# Mutating a helical minibinder against an archaeal PadR-type domain

The surface covered by the binder was largely helical and rich in hydrophobic side chains, with lysines and arginines among them. It belonged to a transcription regulator PadR N-terminal domain-containing protein from a Micrarchaeota archaeon.

Target sequence: MSIFRYILMPTYEEVFSQIPKSIRDVFPDPEGCKKPSLVQMHKKVAMTYILWLIEQEPMTGYQLMKLLKEHHHRAMATPSRIYPLLSRLEVAGLLRAKTLKKGKRESKQYSITGKGRLVIKTTRKIISRMLWGKFLQDISKR

Starting sequence of the 65-residue, three-helix binder: EEDEEEFEEEYSEELEEAVKVFKKIKKKEGDQAVLELLFAAILYADFDNDGYFILLPVVMKVFDE

Computed backbone of the complex, before any changes:
Amino acid sequence: MSIFRYILMPTYEEVFSQIPKSIRDVFPDPEGCKKPSLVQMHKKVAMTYILWLIEQEPMTGYQLMKLLKEHHHRAMATPSRIYPLLSRLEVAGLLRAKTLKKGKRESKQYSITGKGRLVIKTTRKIISRMLWGKFLQDISKR
Amino acid sequence: EEDEEEFEEEYSEELEEAVKVFKKIKKKEGDQAVLELLFAAILYADFDNDGYFILLPVVMKVFDE
């Protein structure tokens, strides 16, 4: 069972029909019960995590991969996984890229935008109010 | 100008309508049901979906205290 538990909402179909059409397609279709694939969900979580890391400090794709390897996130820490995610975040306007010249080398340094900060702020607001988020916050206290 | 780095959602009828809908659902179904619904949507939607960026300020306004 998904930990998101919206299946426990007694009238999801009625709620879905009340959602304005302009944002309705961001919600799972109740008729098809289409589930996002685990791959799609992992990509979204990975992009959000990357966004949060870059919010802490701007970094290049290389620095990001190095950081991810240090924290045992080897599956994400490859160019074939990282650069497409960074590109999607940049195209969506969540990251801004700046060319850096350190000596003769050129690299792209990514920094978070106001739009990107809103994503993180909103995610934080939701999770901090959810029961499992409250649990994690409480049990991780020193 | 002072909010160049702070995303300011344009005023829209869609935003106001969505806020009303979710506040109504919040009263009827409770906070946790709405939070789980909104979190699922945030995980489900692509970042380049226009509705996604309407949804973000909706969350802020629905749980603004």

All structures and changes in binding were computed, and none was measured in the laboratory. Each design added one mutation to the best binder so far, the incumbent.

## 1. Binder position 59

Predicted affinity following V to N at position 59 turned out far lower. In helix 3, valine had packed against target T122 and I126, whereas the variant found no reliable pose. A polar amide probably suited this nonpolar contact poorly.

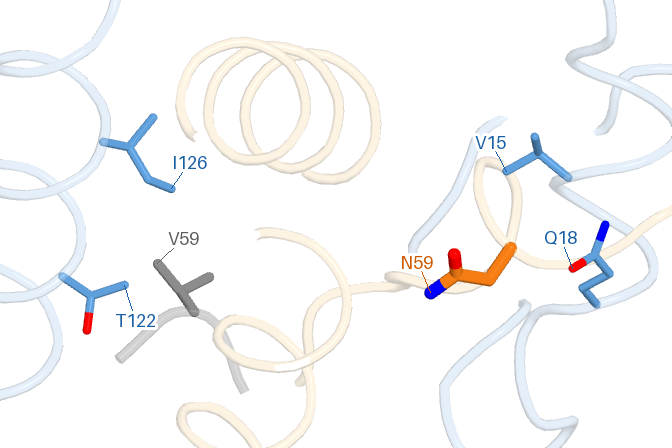
V to N at position 59, laid onto the earlier pose, with the old side chain gray, the new one orange and target V15, Q18, T122 and I126 blue. The close-ups each come from a single predicted structure, whose polar contacts are dashed; the description keeps to bonds found in a majority of the models.

## 2. Binder position 14

Swapping E to Y at position 14 left a weaker predicted binder. The helix 1 glutamate had rested against target S22. The aromatic ring may have fitted this small polar neighbour badly, but the variant's placement was too uncertain to tell.

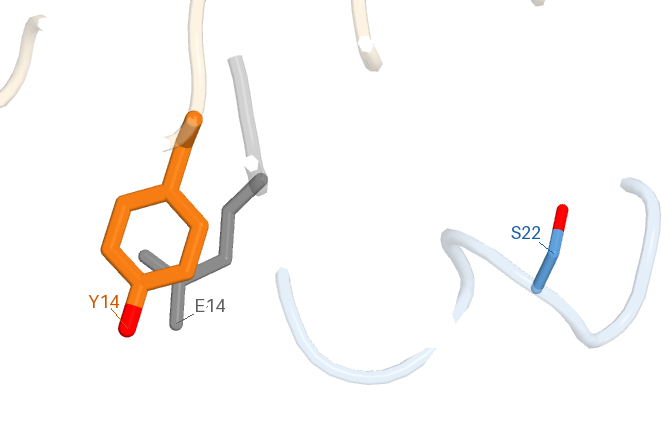
E to Y at position 14, with target S22.

## 3. Binder position 38

The variant with L to Y at position 38 lost predicted affinity. Leucine, in helix 2, had only grazed target F27 and I126. No dependable complex emerged with tyrosine, perhaps because the site lacked room for its ring and hydroxyl.

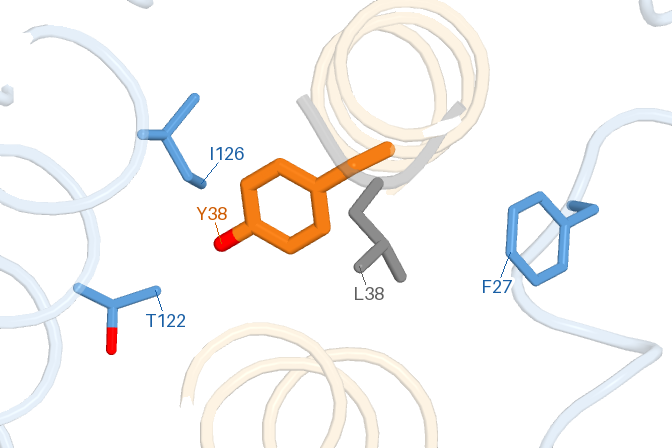
L to Y at position 38, with target F27, T122 and I126.

## 4. Binder position 21

With V to D at position 21, the design seemed in the model to bind about as strongly as the incumbent, which stayed. Valine had touched target Q18 and P20; aspartate kept only P20. The binder shifted, and new helix 1 contacts with target S22 and I23 may have offset the losses.

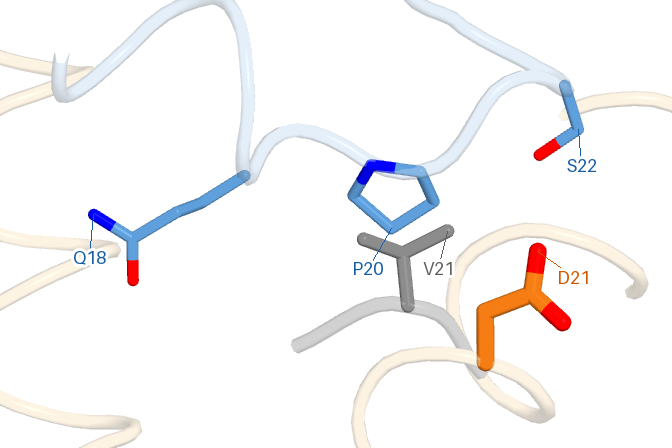
V to D at position 21, with target Q18, P20 and S22.

## 5. Binder position 37

Computed affinity following L to I at position 37 was essentially unchanged, and the mutation was not kept. Isoleucine preserved this helix 2 residue's packing against target Y12 and F27 and added V15, a conservative exchange on a hydrophobic patch.

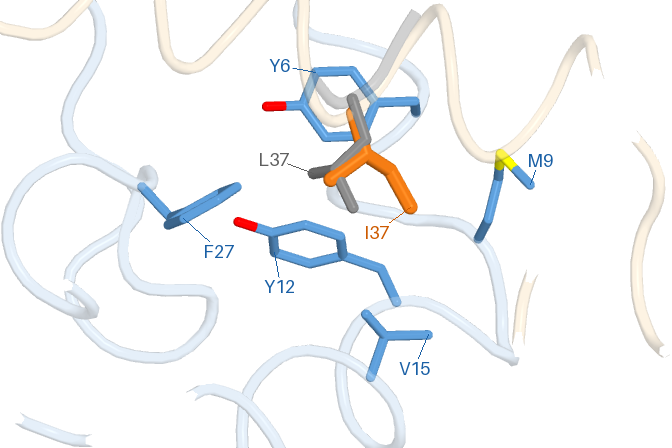
L to I at position 37, with target Y6, M9, Y12, V15 and F27.

## 6. Binder position 60

Exchanging M to N at position 60 gave a far stronger predicted binder, which became the incumbent. Methionine had lain against target K121, T122 and K125; asparagine instead hydrogen-bonded to K125. Binder D3 and E4 also reached target L118, while binder D46 lost its salt bridge to target R88. A short polar residue plausibly suited this lysine-rich edge, although the wider rearrangement may also have contributed.

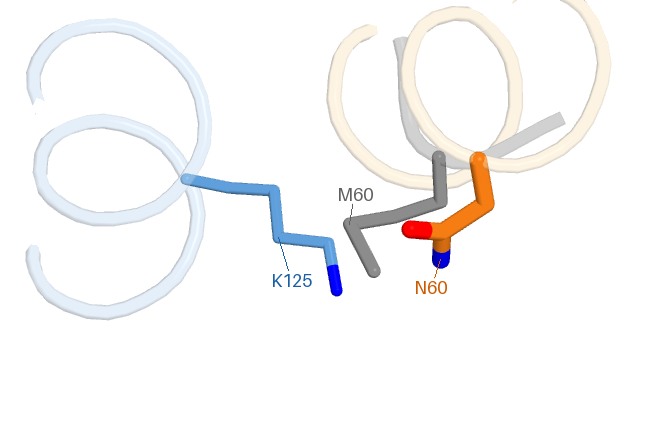
M to N at position 60, with the old binder laid onto the new pose beside target K125.

## 7. Binder position 59

The design carrying V to W at position 59 lost computed affinity. Tryptophan retained valine's contacts, now target K125 and I126, and added R129. However, binder I42 left target T123, and binder D64 lost its salt bridge to K125. Together with design 1, this suggested a site for a small nonpolar side chain.

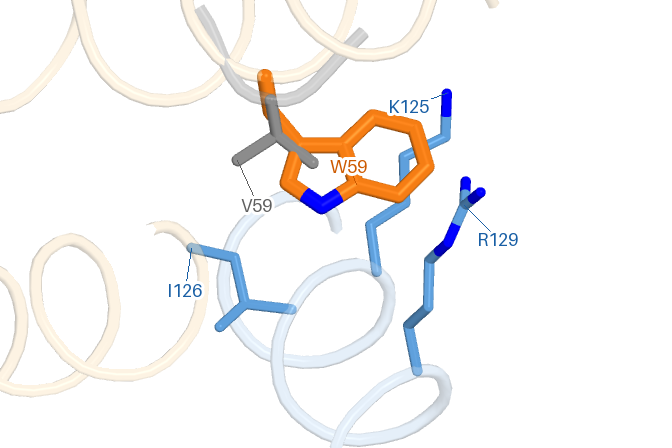
V to W at position 59, with target K125, I126 and R129.

## 8. Binder position 36

With E to D at position 36, the binder was predicted to hold the target less strongly than the incumbent did. Glutamate had formed a salt bridge from helix 2 to target R5; aspartate merely brushed target I7, M9 and M130. The charge was the same, so the shorter reach was the likely cause.

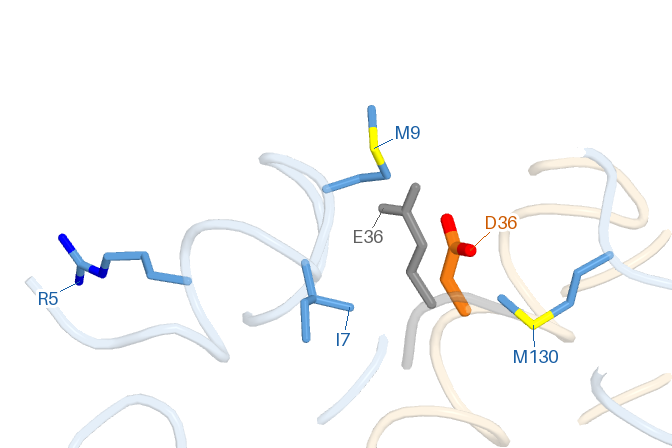
E to D at position 36, with target R5, I7, M9 and M130.

## 9. Binder position 37

Predicted affinity following L to I at position 37, now alongside N60, turned out higher, and this design became the incumbent. Leucine had packed against target Y6, M9 and Y12; isoleucine exchanged Y6 for P28, and binder F39 gained target I3. Since the same mutation had been neutral in design 5, its branched shape apparently helped only in the altered interface.

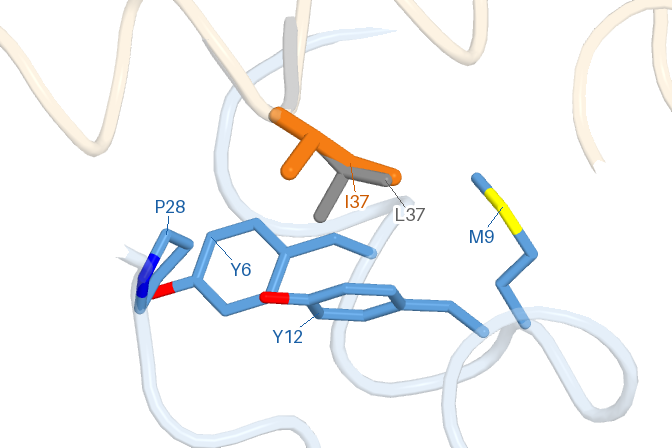
L to I at position 37, with target Y6, M9, Y12 and P28.

## 10. Binder position 44

Substituting Y to H at position 44 produced a weaker binder in the model. Tyrosine, ending helix 2, had packed against target P28 and P36. Histidine gave up P36 and hydrogen-bonded to the target backbone at D25 and F27. These bonds seemingly did not offset helix 1 losing contact with target Y12, Q18 and I19.

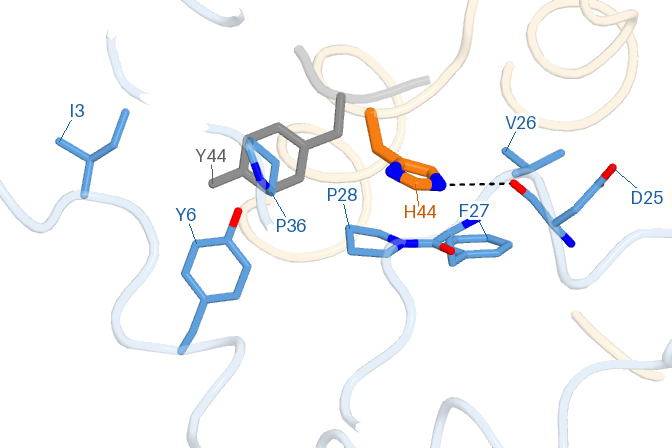
Y to H at position 44, with target residues including D25, F27, P28 and P36.

## 11. Binder position 41

The A to L variant at position 41 lost much of its predicted affinity. Alanine, in helix 2, had sat against target V26 and F27. Leucine contacted I19 and F27, the binder moved, and helix 1 lost contacts with target P20, I23 and K115. The larger side chain probably acted as a wedge.

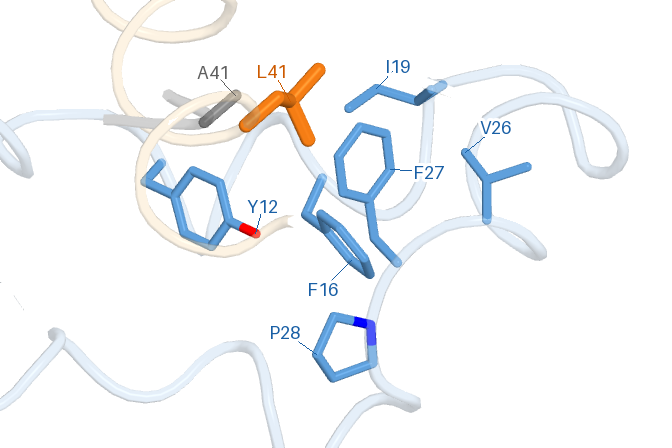
A to L at position 41, with target residues including I19, V26 and F27.

## 12. Binder position 1

With E to S at position 1, the design appeared in the model to bind more strongly than the incumbent, and replaced it. The terminal glutamate had scarcely met target G114, and serine approached target L118 just as lightly. Binder Y44 gained target K34, but the contacts offered no clear explanation.

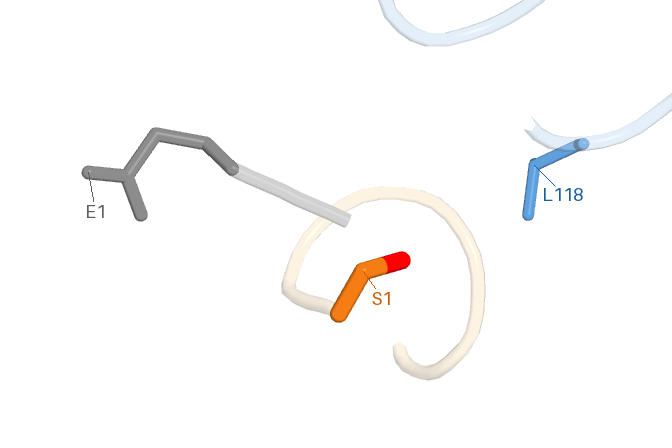
E to S at position 1, with the old binder laid onto the new pose beside target L118.

## 13. Binder position 41

Computed affinity following A to L at position 41, now alongside S1, was far lower. Alanine had touched target F27, while leucine also reached I19 and I23. The binder was again displaced, separating its Y11 from target I23 and its E14 from target P20, which supported the inference of a tight site.

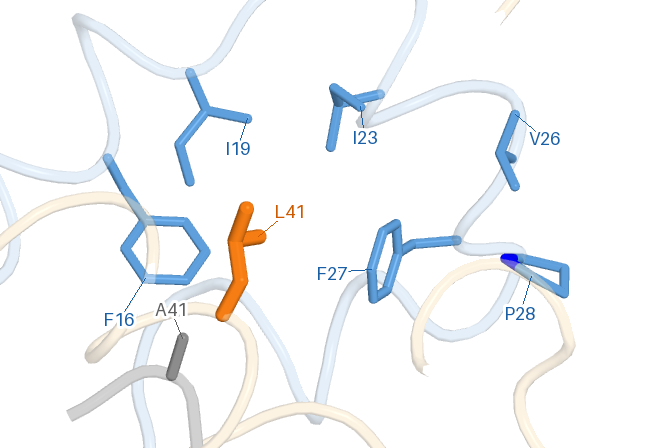
A to L at position 41, with target residues including I19, I23 and F27.

## 14. Binder position 43

Swapping L to D at position 43 left a far weaker predicted binder. Leucine, in helix 2, had only skimmed target M41, K44 and V45. Aspartate made a backbone hydrogen bond to K44, but the pose changed and binder E4 lost its salt bridge to target K121. A carboxylate may have been costly in these partly hydrophobic surroundings.

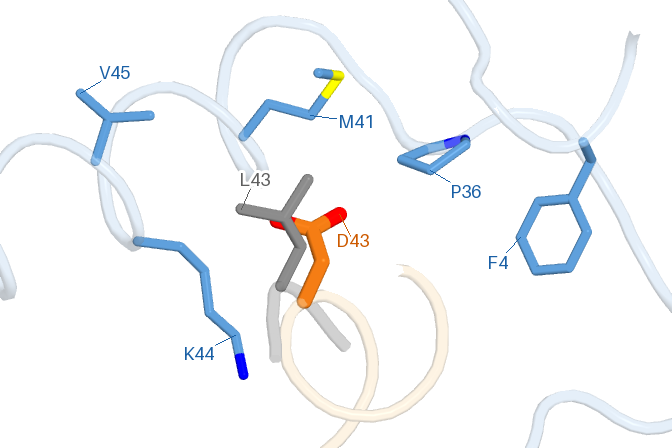
L to D at position 43, with target residues including M41, K44 and V45.

## 15. Binder position 44

The Y to H variant at position 44 roughly kept its predicted affinity, and the incumbent stayed. Tyrosine had by now settled against target K34, K35 and P36; histidine touched P28 instead. A new salt bridge between binder D50 and target K115 may have compensated. The cost seen in design 10 thus seemed to depend on context.

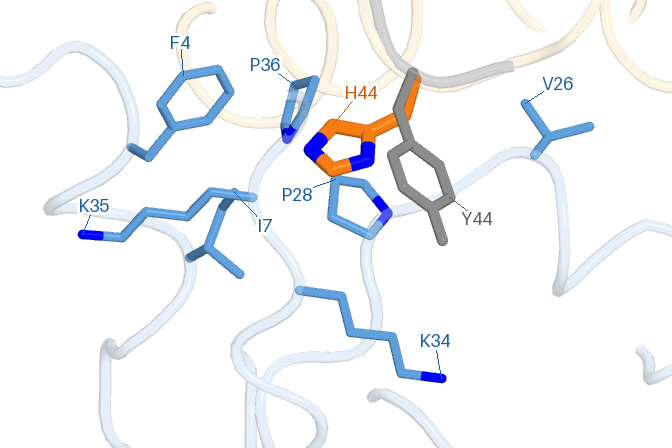
Y to H at position 44, with target residues including P28, K34, K35 and P36.

## 16. Binder position 64

With D to P at position 64, modelled binding was about as strong as the incumbent's, and the mutation was set aside. Aspartate's salt bridges to target K125 and R129 disappeared, and proline made no lasting contact. Backbone hydrogen bonds from binder F63 and E65 to R129 possibly took their place.

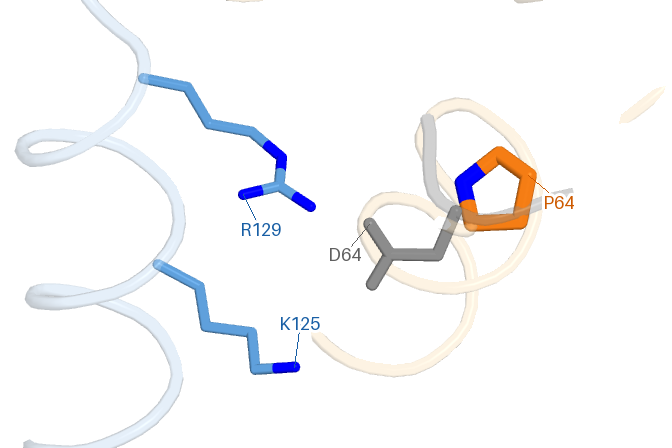
D to P at position 64, with target K125 and R129.

## 17. Binder position 37

Predicted affinity following I to H at position 37 turned out far lower. Isoleucine had nestled against target M9, Y12 and P28, whereas histidine met only V15, and helix 1 lost contacts with target V15, P20 and I23. A patch that had accepted both leucine and isoleucine apparently disfavored a polar ring.

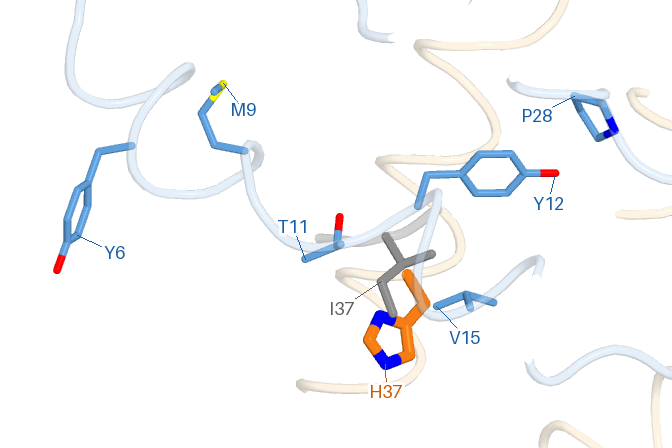
I to H at position 37, with target residues including M9, Y12, V15 and P28.

## 18. Binder position 3

Replacing D to give A at position 3 left an about equally good predicted binder, so the incumbent remained. Aspartate had touched target G114, and alanine touched target L118. The charge at this end of helix 1 appeared dispensable.

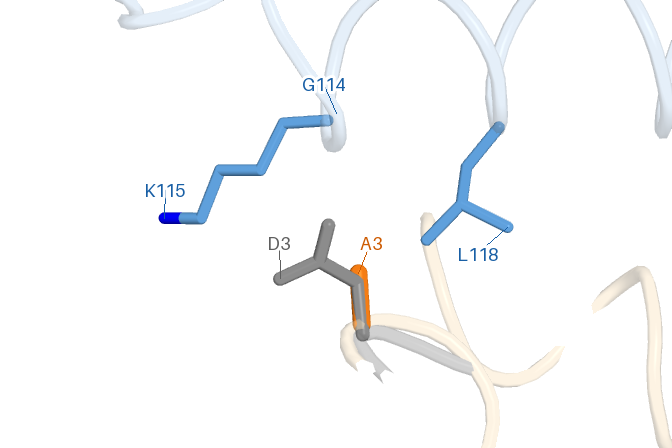
D to A at position 3, with target G114, K115 and L118.

## What the predictions favored

The best binder was design 12, combining M to N at position 60, L to I at position 37 and E to S at position 1. Its interface was modelled confidently, and its predicted binding far exceeded that of the starting design.

Final sequence: SEDEEEFEEEYSEELEEAVKVFKKIKKKEGDQAVLEILFAAILYADFDNDGYFILLPVVNKVFDE

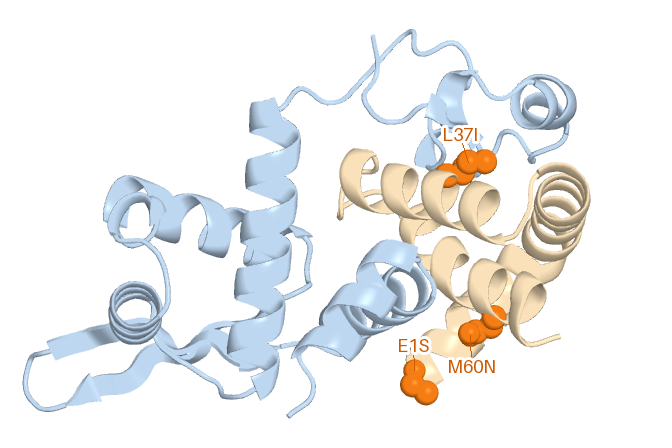
The final complex, with the target pale blue, the binder pale orange and side chains differing from the start as orange spheres.

Helix 2 lay at the centre of the modelled interface. Binder L35, F39 and I42 covered the target's stretch from T122 to W132, and the following loop placed binder F47 against target M47, L89 and L94, although these positions were never mutated. Helices 1 and 3 extended the contact to target V15 through I23 and K115 through R129.

The predictions favored an aliphatic residue at binder position 37, preferably isoleucine once N60 was present, and small nonpolar residues at 41 and 59. They also favored leucine at 38 and 43, glutamate at 14 and 36, asparagine at 60 and serine at 1, while histidine never improved on tyrosine at 44. Positions 3, 21 and 64 tolerated the changes tried. The mutations to avoid were those adding bulk at 14, 38, 41 or 59, polarity at 37, 43 or 59, or shortening the acid at 36.